# Designing a minibinder for a nuclear transport factor 2 family protein

The target, a nuclear transport factor 2 family protein: MSTLAMLLAVAGATSPAADPATIAAIEATCHDYVDGQLEADPQRVARSLHPDLAKRAVLGDTPDERLGLRRMSKEELVSLTKQGALKTPKDQWNRRCTVLDVTGNAASVRLETPWFVDYFHMGRFDQRWVIVNALWYPKPKAL

The starting binder: SEAKEIKEEIIKTLKEAIAIVRKEISEAANNPDSGVTDKDMPELWSLLYDLESEIFATDKIEV

Folding the sequences together gives this model.
């Protein structure tokens, strides 16, 4: 009859912390996403993305919120990468991935490039971190 | 085929248009002396998005 009390003592210790290996894996996914686009490597981009990716930009302030929100699928982004439409010389990359928070199999990440900011939600599936949501906005004009 | 060649030319033209818009965006984001305003930036990105959608749609056409 006393076995229930021992189960309660274990539950509080099991949350994974953001260890260096987890941070490095999340950063690798962020780099696959951005560097894959900039070097026109569609396989690198594809492995960074969940099949059900919700990539959205806030491109307008309008009474109809759906018109102000632009969408891009994984298939579209991989196709654009393959076409070379996003290819950029390496001296212009100047991008940075920052892991904002990690809770279990979910993470929040900020990608900054010279042109835009991406906010990612990543998930871990079968020991791989992939981007599930991306919400992005253009950077303001340089001052 | 002629249809295939026309499709490839359309995609090439869309890539050239994308490059023009991306160059303007990059100049505005990295050069304070650019004539592009903060108000222009969302419009340029919207234009870029439309061109990218067209290249994807065009590429899917079977000829």
């Amino acid at each position: 009859m006393s076995t229930l009390a021992m189960l309660l003592a274990v539950a509080g210790a099991t949350s994974p912390a953001a260890d260096p290996a987890t941070i490095a894996a999340i950063e690798a996914t962020c780099h696959d996403y951005v560097d894959g686009q900039l070097e026109a490597d569609p396989q690198r981009v594809a492995r960074s993305l969940h099949p059900d990716l919700a990539k959205r930009a806030v491109l307008g302030d309008t009474p109809d919120e759906r018109l102000g929100l632009r969408r891009m699928s994984k298939e579209e982004l991989v196709s654009l990468t393959k076409q070379g439409a996003l290819k950029t010389p390496k001296d212009q990359w100047n991008r940075r991935c920052t892991v904002l928070d990690v809770t279990g199999n979910a993470a929040s990440v900020r990608l900054e490039t010279p042109w835009f900011v991406d906010y990612f939600h990543m998930g871990r599936f079968d020991q791989r971190w992939v981007i599930v949501n991306a919400l992005w906005y253009p950077k303001p004009k340089a001052l | 085929s002629e249809a295939k060649e026309i499709k490839e030319e359309i995609i090439k033209t869309l890539k050239e248009a994308i490059a023009i818009v991306r160059k303007e965006i990059s100049e505005a984001a990295n050069n304070p002396d650019s004539g592009v305003t903060d108000k222009d930036m969302p419009e340029l990105w919207s234009l870029l998005y439309d061109l990218e959608s067209e290249i994807f749609a065009t590429d899917k056409i079977e000829v």

All structures and binding effects here are computed rather than measured, and they may be mistaken.

## The second helix and the loop before it

The first variant combines N31S and Y49F. The binder's loop residue Asn31 grazes the target's Lys141 and Ala142, while Tyr49, in helix 2, rests on target residues Arg70, Arg71 and Met72. Predicted binding after these mutations is about the same, so the starting design stays. Ser31 remains peripheral, and Phe49 lies against the target's Ala57, Leu59, Arg70 and Trp136. Hydrogen bonds lost elsewhere may offset any benefit.

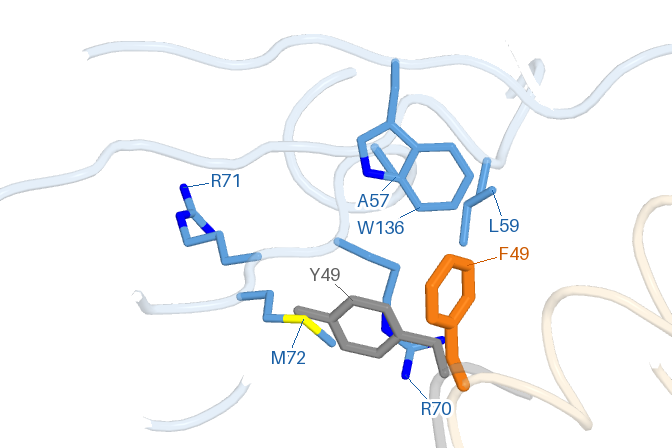
Y49F near the target's Leu59, Arg70 and Trp136, with the old side chain gray, the new one orange and target residues blue. Each close-up shows one of several predicted models, with close polar atoms joined by dashes; some don't hold up in repeat predictions, and the text doesn't count them.

D59Q replaces a helix 2 aspartate that hydrogen-bonds to the target's Gln83. Carrying it, the binder is predicted to bind less well. No reliable pose emerges, leaving the cause open.

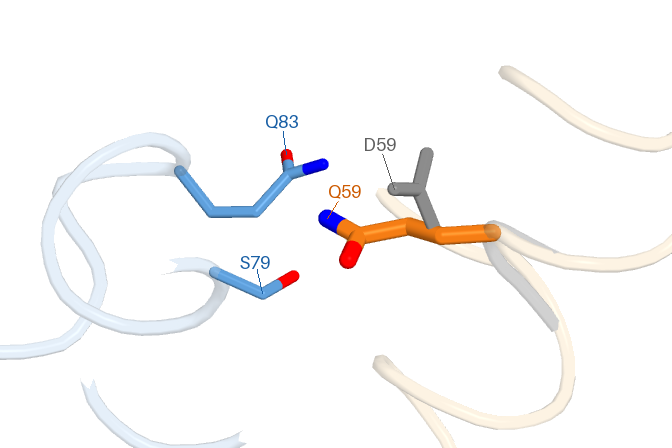
D59Q laid onto the earlier pose, beside the target's Ser79 and Gln83.

Next come K15E and D50N. Lys15, in binder helix 1, hydrogen-bonds to the target's Gln83, and Asp50 forms a salt bridge with the target's Arg70. With this pair, predicted binding suffers. The pose is uncertain, and either reversing one charge or removing the other could be responsible.

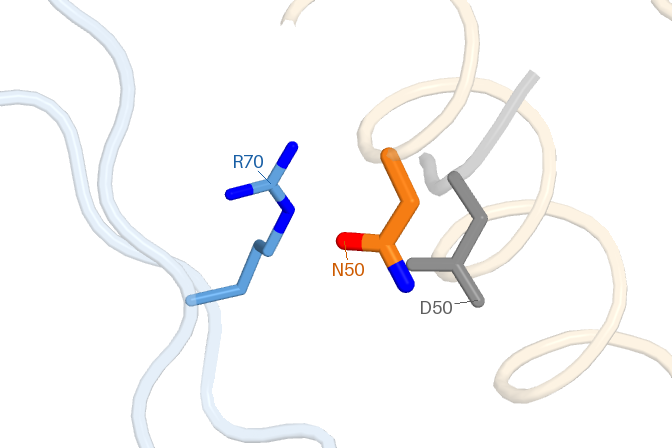
D50N beside the target's Arg70.

Y49T removes the ring that lies on the target's Arg70, Arg71 and Met72. The computed effect is roughly neutral, and the mutation is not kept. Thr49 hydrogen-bonds to the target's Arg70 and touches Trp136, perhaps compensating for its smaller size.

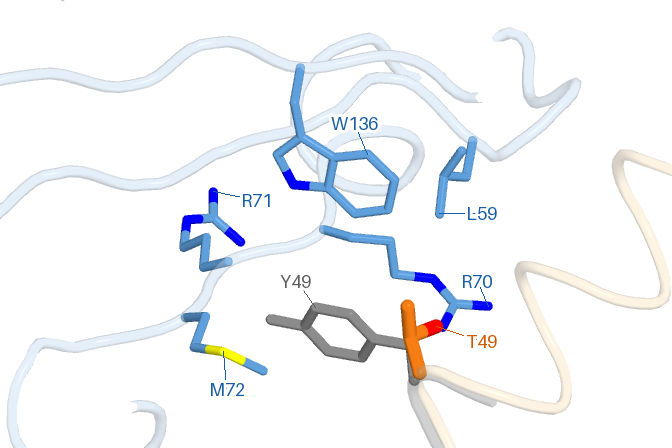
Y49T among the target's Arg70, Met72 and Trp136.

N31F and V36E alter binder loop residues that only brush the target, Asn31 at Lys141 and Ala142, and Val36 at Lys141. Binding is predicted to be weaker. Without a dependable pose, neither mutation can be singled out.

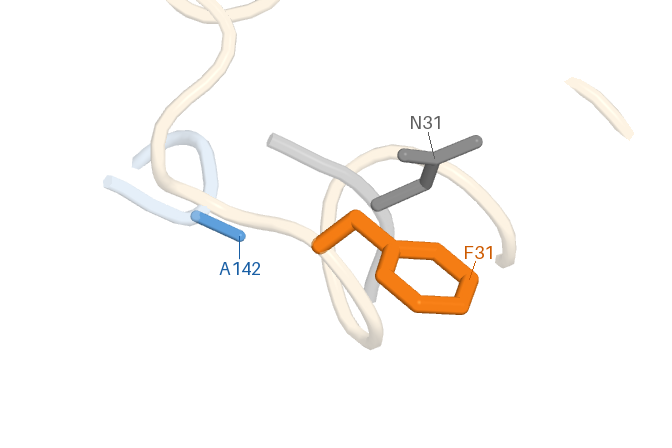
N31F laid onto the earlier pose, near the target's Ala142.

D38E lengthens a helix 2 side chain that hydrogen-bonds to the backbone of the target's Lys141. The binder is essentially unchanged in predicted binding, though its pose is too uncertain to interpret. Asp38 stays.

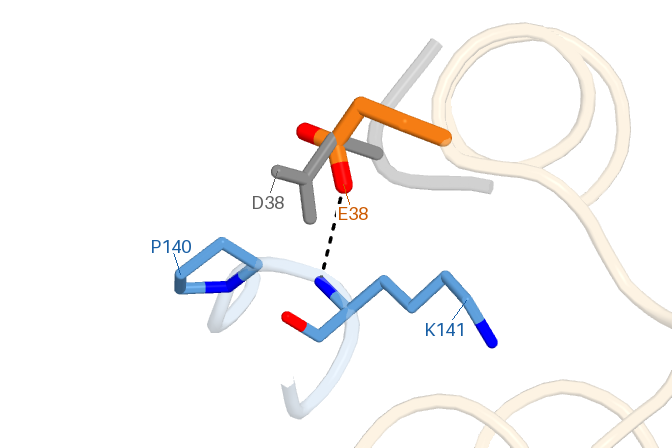
D38E near the target's Pro140 and Lys141.

P42R and S53D both fall in helix 2. Pro42 makes only glancing contact with the target's Leu59 and Tyr137, as Ser53 does with the target's Glu76. Here predicted binding improves, and both mutations enter the best design so far. Arg42 forms a salt bridge with the target's Asp61 and hydrogen-bonds to Tyr137 and the Leu59 backbone. Asp53 pairs with the target's Arg70, despite the like charge of Glu76 nearby. Complementary charges plausibly help, as might removing a proline from a helix, but the contributions cannot be separated.

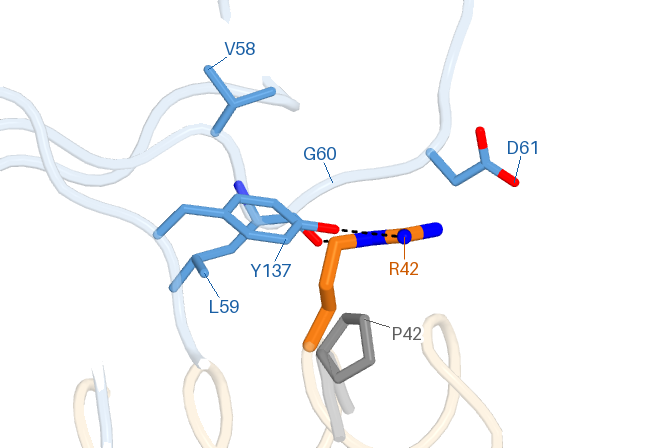
P42R beside the target's Leu59, Asp61 and Tyr137.

R42Y then replaces the arginine that engages the target's Leu59, Asp61 and Tyr137. The predicted effect is strongly unfavorable. No trustworthy pose results, but tyrosine cannot form the salt bridge, suggesting that arginine's charge and reach matter.

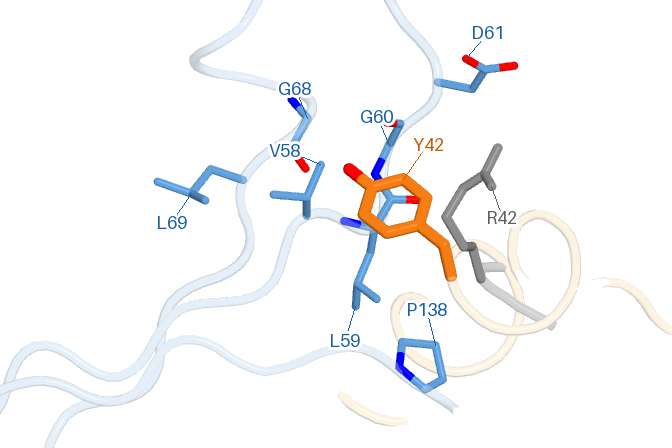
R42Y laid onto the earlier pose, near the target's Leu59 and Asp61.

## The first helix and its neighbors

R22W replaces a helix 1 arginine that hydrogen-bonds to the target's Thr88 and to the backbone of Ala85, Leu86 and Lys87. Modelled binding after R22W is stronger, and the mutation is carried forward. Trp22 packs against the target's Ala85, Leu86 and Trp115. Burying a broad ring on these nonpolar residues probably outweighs the lost hydrogen bonds, for which water competes.

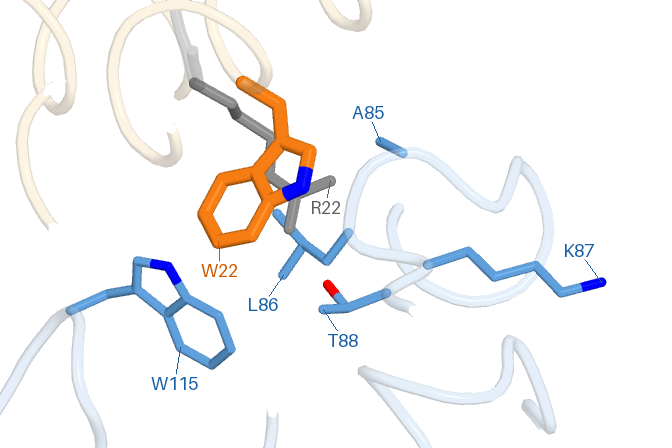
R22W against the target's Ala85, Leu86, Thr88 and Trp115.

The next variant pairs K15R with E52M. Lys15 now simply rests on the target's Gln83, while Glu52, in helix 2, hydrogen-bonds to the target's Ser79 and Gln83 and touches Leu80. Carrying both, the binder is greatly improved in predicted binding and becomes the best design so far. Arg15 hydrogen-bonds to the target's Gln83, and Met52 nestles against its Leu80 and Leu86. Methionine likely suits those leucines better than a charged group does, although this variant cannot apportion the credit.

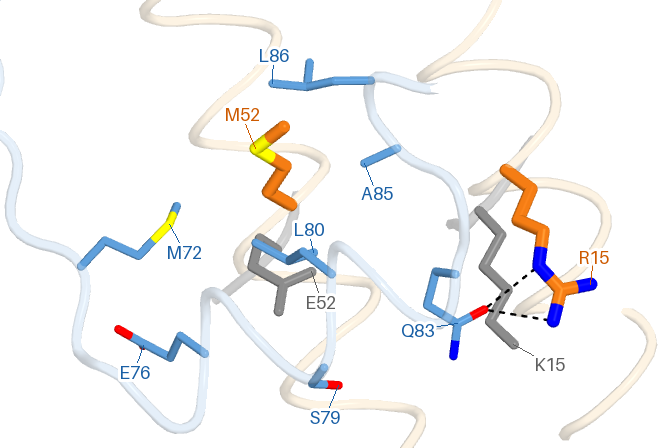
E52M and K15R near the target's Leu80, Gln83 and Leu86.

S26L and R42M change a helix 1 serine hydrogen-bonded to the target's Trp115 and the arginine paired with the target's Asp61. Predicted binding suffers badly. Leu26 touches the target's Trp115, and Met42 its Leu59, Tyr137 and Pro138, but the polar links at both positions vanish. The result fits a need for Arg42, though Leu26 may share the blame.

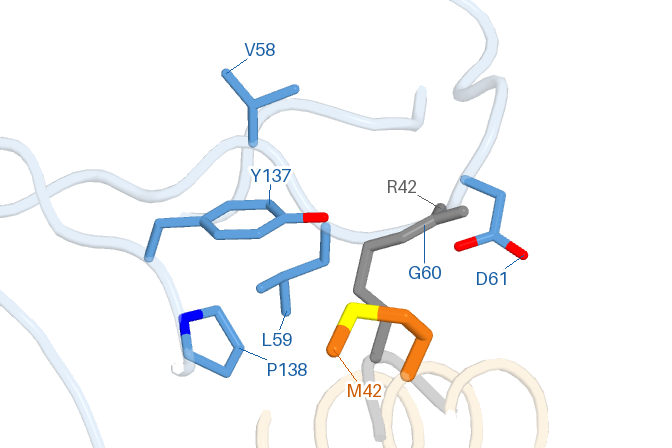
R42M beside the target's Leu59, Asp61, Tyr137 and Pro138.

R15L and K39S replace the arginine bonded to the target's Gln83 and a helix 2 lysine that forms a salt bridge with the target's Asp61. The computed effect is sharply unfavorable. Leu15 merely leans on the target's Gln83, and Ser39 finds no lasting partner. Either lost polar contact could account for the decline.

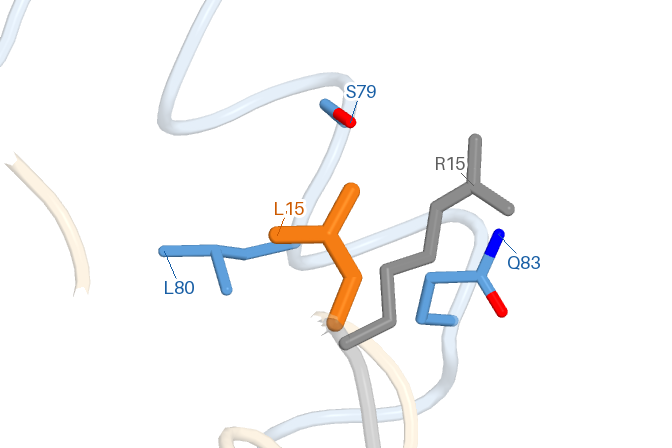
R15L near the target's Ser79, Leu80 and Gln83, with the old binder laid onto the new pose.

I18R puts a charge where helix 1 packs against the target's Ala85. Binding is expected to be weaker. Arg18 touches the target's Leu80, Gln83 and Ala85 and hydrogen-bonds to Gln83, but the binder's Arg15 and Trp22 lose their bonds to the target's Gln83 and Thr88. The newcomer may be competing with its neighbors.

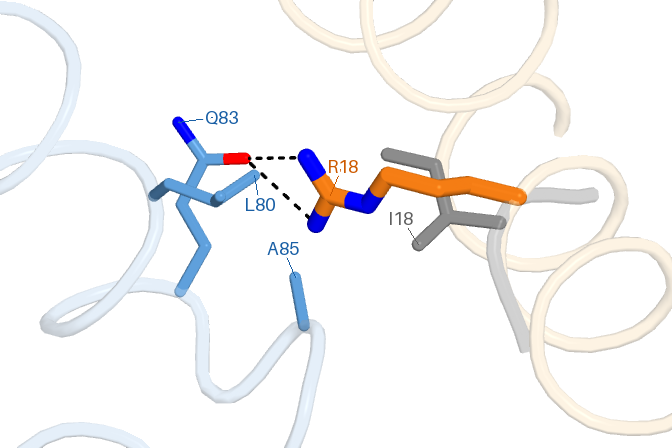
I18R among the target's Leu80, Gln83 and Ala85.

## Contacts across the loop and both helices

V36T alters a loop residue whose backbone now hydrogen-bonds to the target's Lys141. The binder's predicted binding is about unchanged, so Val36 stays. Thr36 only skims the target's Lys141, suggesting that this bond contributes little.

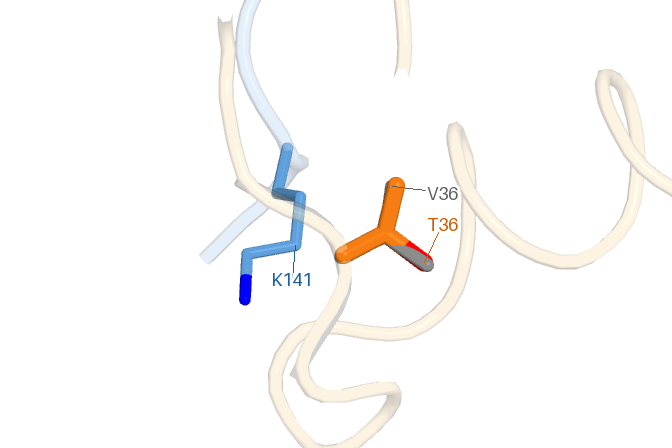
V36T beside the target's Lys141.

Y49F returns, this time alone. Tyr49 now lies on the target's Arg70, Met72 and Trp136 and hydrogen-bonds to Trp136. Predicted binding improves, and the mutation joins the best design so far. Phe49 packs against the target's Leu59, Arg70 and Trp136, perhaps settling more easily without a hydroxyl. Since Y49F with N31S was neutral earlier, its value seems to depend on the surrounding sequence.

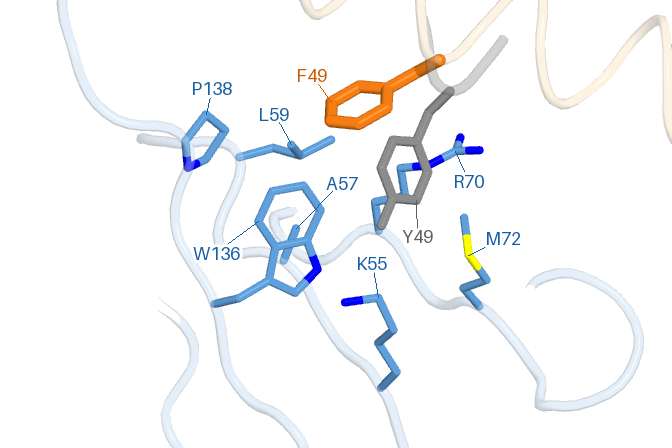
Y49F among the target's Leu59, Arg70, Met72 and Trp136.

R15K restores the original lysine in place of the arginine hydrogen-bonded to the target's Gln83. The predicted effect is highly unfavorable. Lys15 hardly reaches the target's Ser79 and Gln83, and the pose shifts, separating the binder's Ile18 and Trp22 from the target's Ala85 and Leu86. Charge alone appears insufficient: arginine's longer reach and branched hydrogen-bonding tip may hold helix 1 in place.

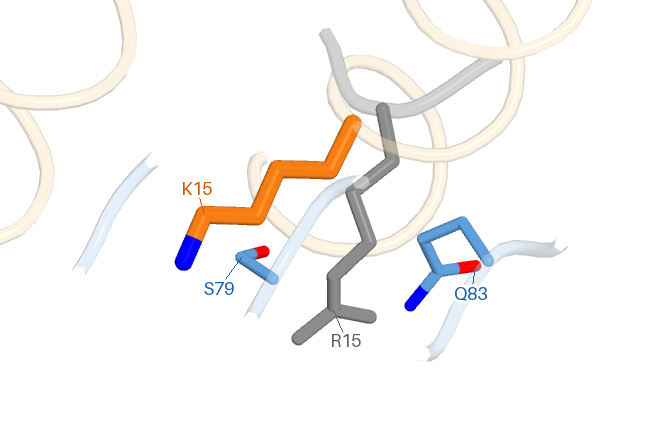
R15K near the target's Ser79 and Gln83, with the old binder laid onto the new pose.

S34G and F56Y change a loop serine that grazes the target's Lys141 and a helix 2 ring lying on the target's Glu75, Glu76 and Ser79. Modelled binding is about the same, and neither is kept. The Gly34 backbone hydrogen-bonds to the target's Lys141, and Tyr56 keeps the packing while bonding to the target's Glu75. These bonds may simply replace ones made with water.

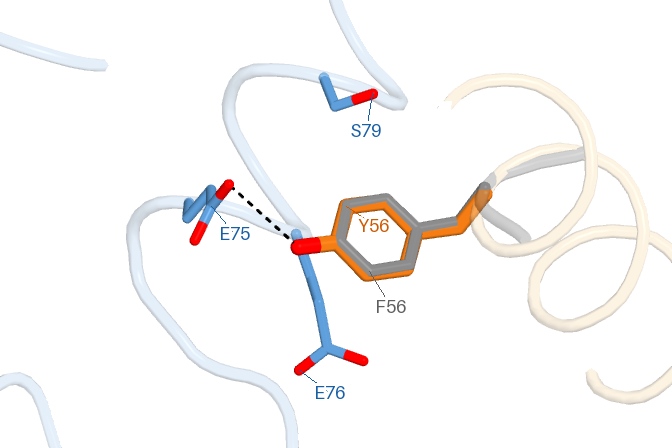
F56Y against the target's Glu75, Glu76 and Ser79.

## The complete interface

The best design overall carries K15R, R22W, P42R, Y49F, E52M and S53D. It has a confidently modelled interface and is predicted to bind far better than the starting design.

Its sequence: SEAKEIKEEIIKTLREAIAIVWKEISEAANNPDSGVTDKDMRELWSLLFDLMDEIFATDKIEV

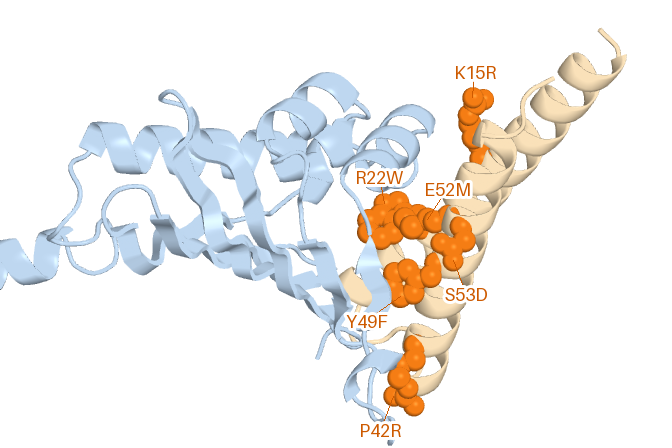
The final complex, with the target pale blue, the binder pale orange and side chains that differ from the start as orange spheres.

## What the target wants from a binder

The predictions favor a nonpolar core. The binder's Ile18, Trp22 and Met52 cover the target's Leu80, Ala85 and Leu86, with Trp22 also reaching Trp115. The binder's Trp45 and Phe49 cover the target's Trp115, Trp136, Pro138, Leu59 and Arg70. Further along helix 2, Ile55 and Phe56 rest on the target helix spanning Glu75 to Gln83.

Around this core, they favor specific polar partners. Binder position 15 calls for arginine facing the target's Gln83. Position 42 also does best with arginine, probably through the target's Asp61, although that contact does not appear in the final model. The binder's Ser26 bonds to the target's Trp115, and its Asp53 and Lys60 pair with the target's Arg70 and Glu75, though none was tested alone.

The predictions argue against lysine at binder position 15 once the core is remodelled, arginine at 18, tyrosine at 42 and glutamine at 59. Small changes in the binder's loop bring no predicted gain, and extra hydrogen bonds are no guarantee of one. They favor packing where the target is nonpolar, with charged side chains placed where they meet a partner without displacing a neighbor.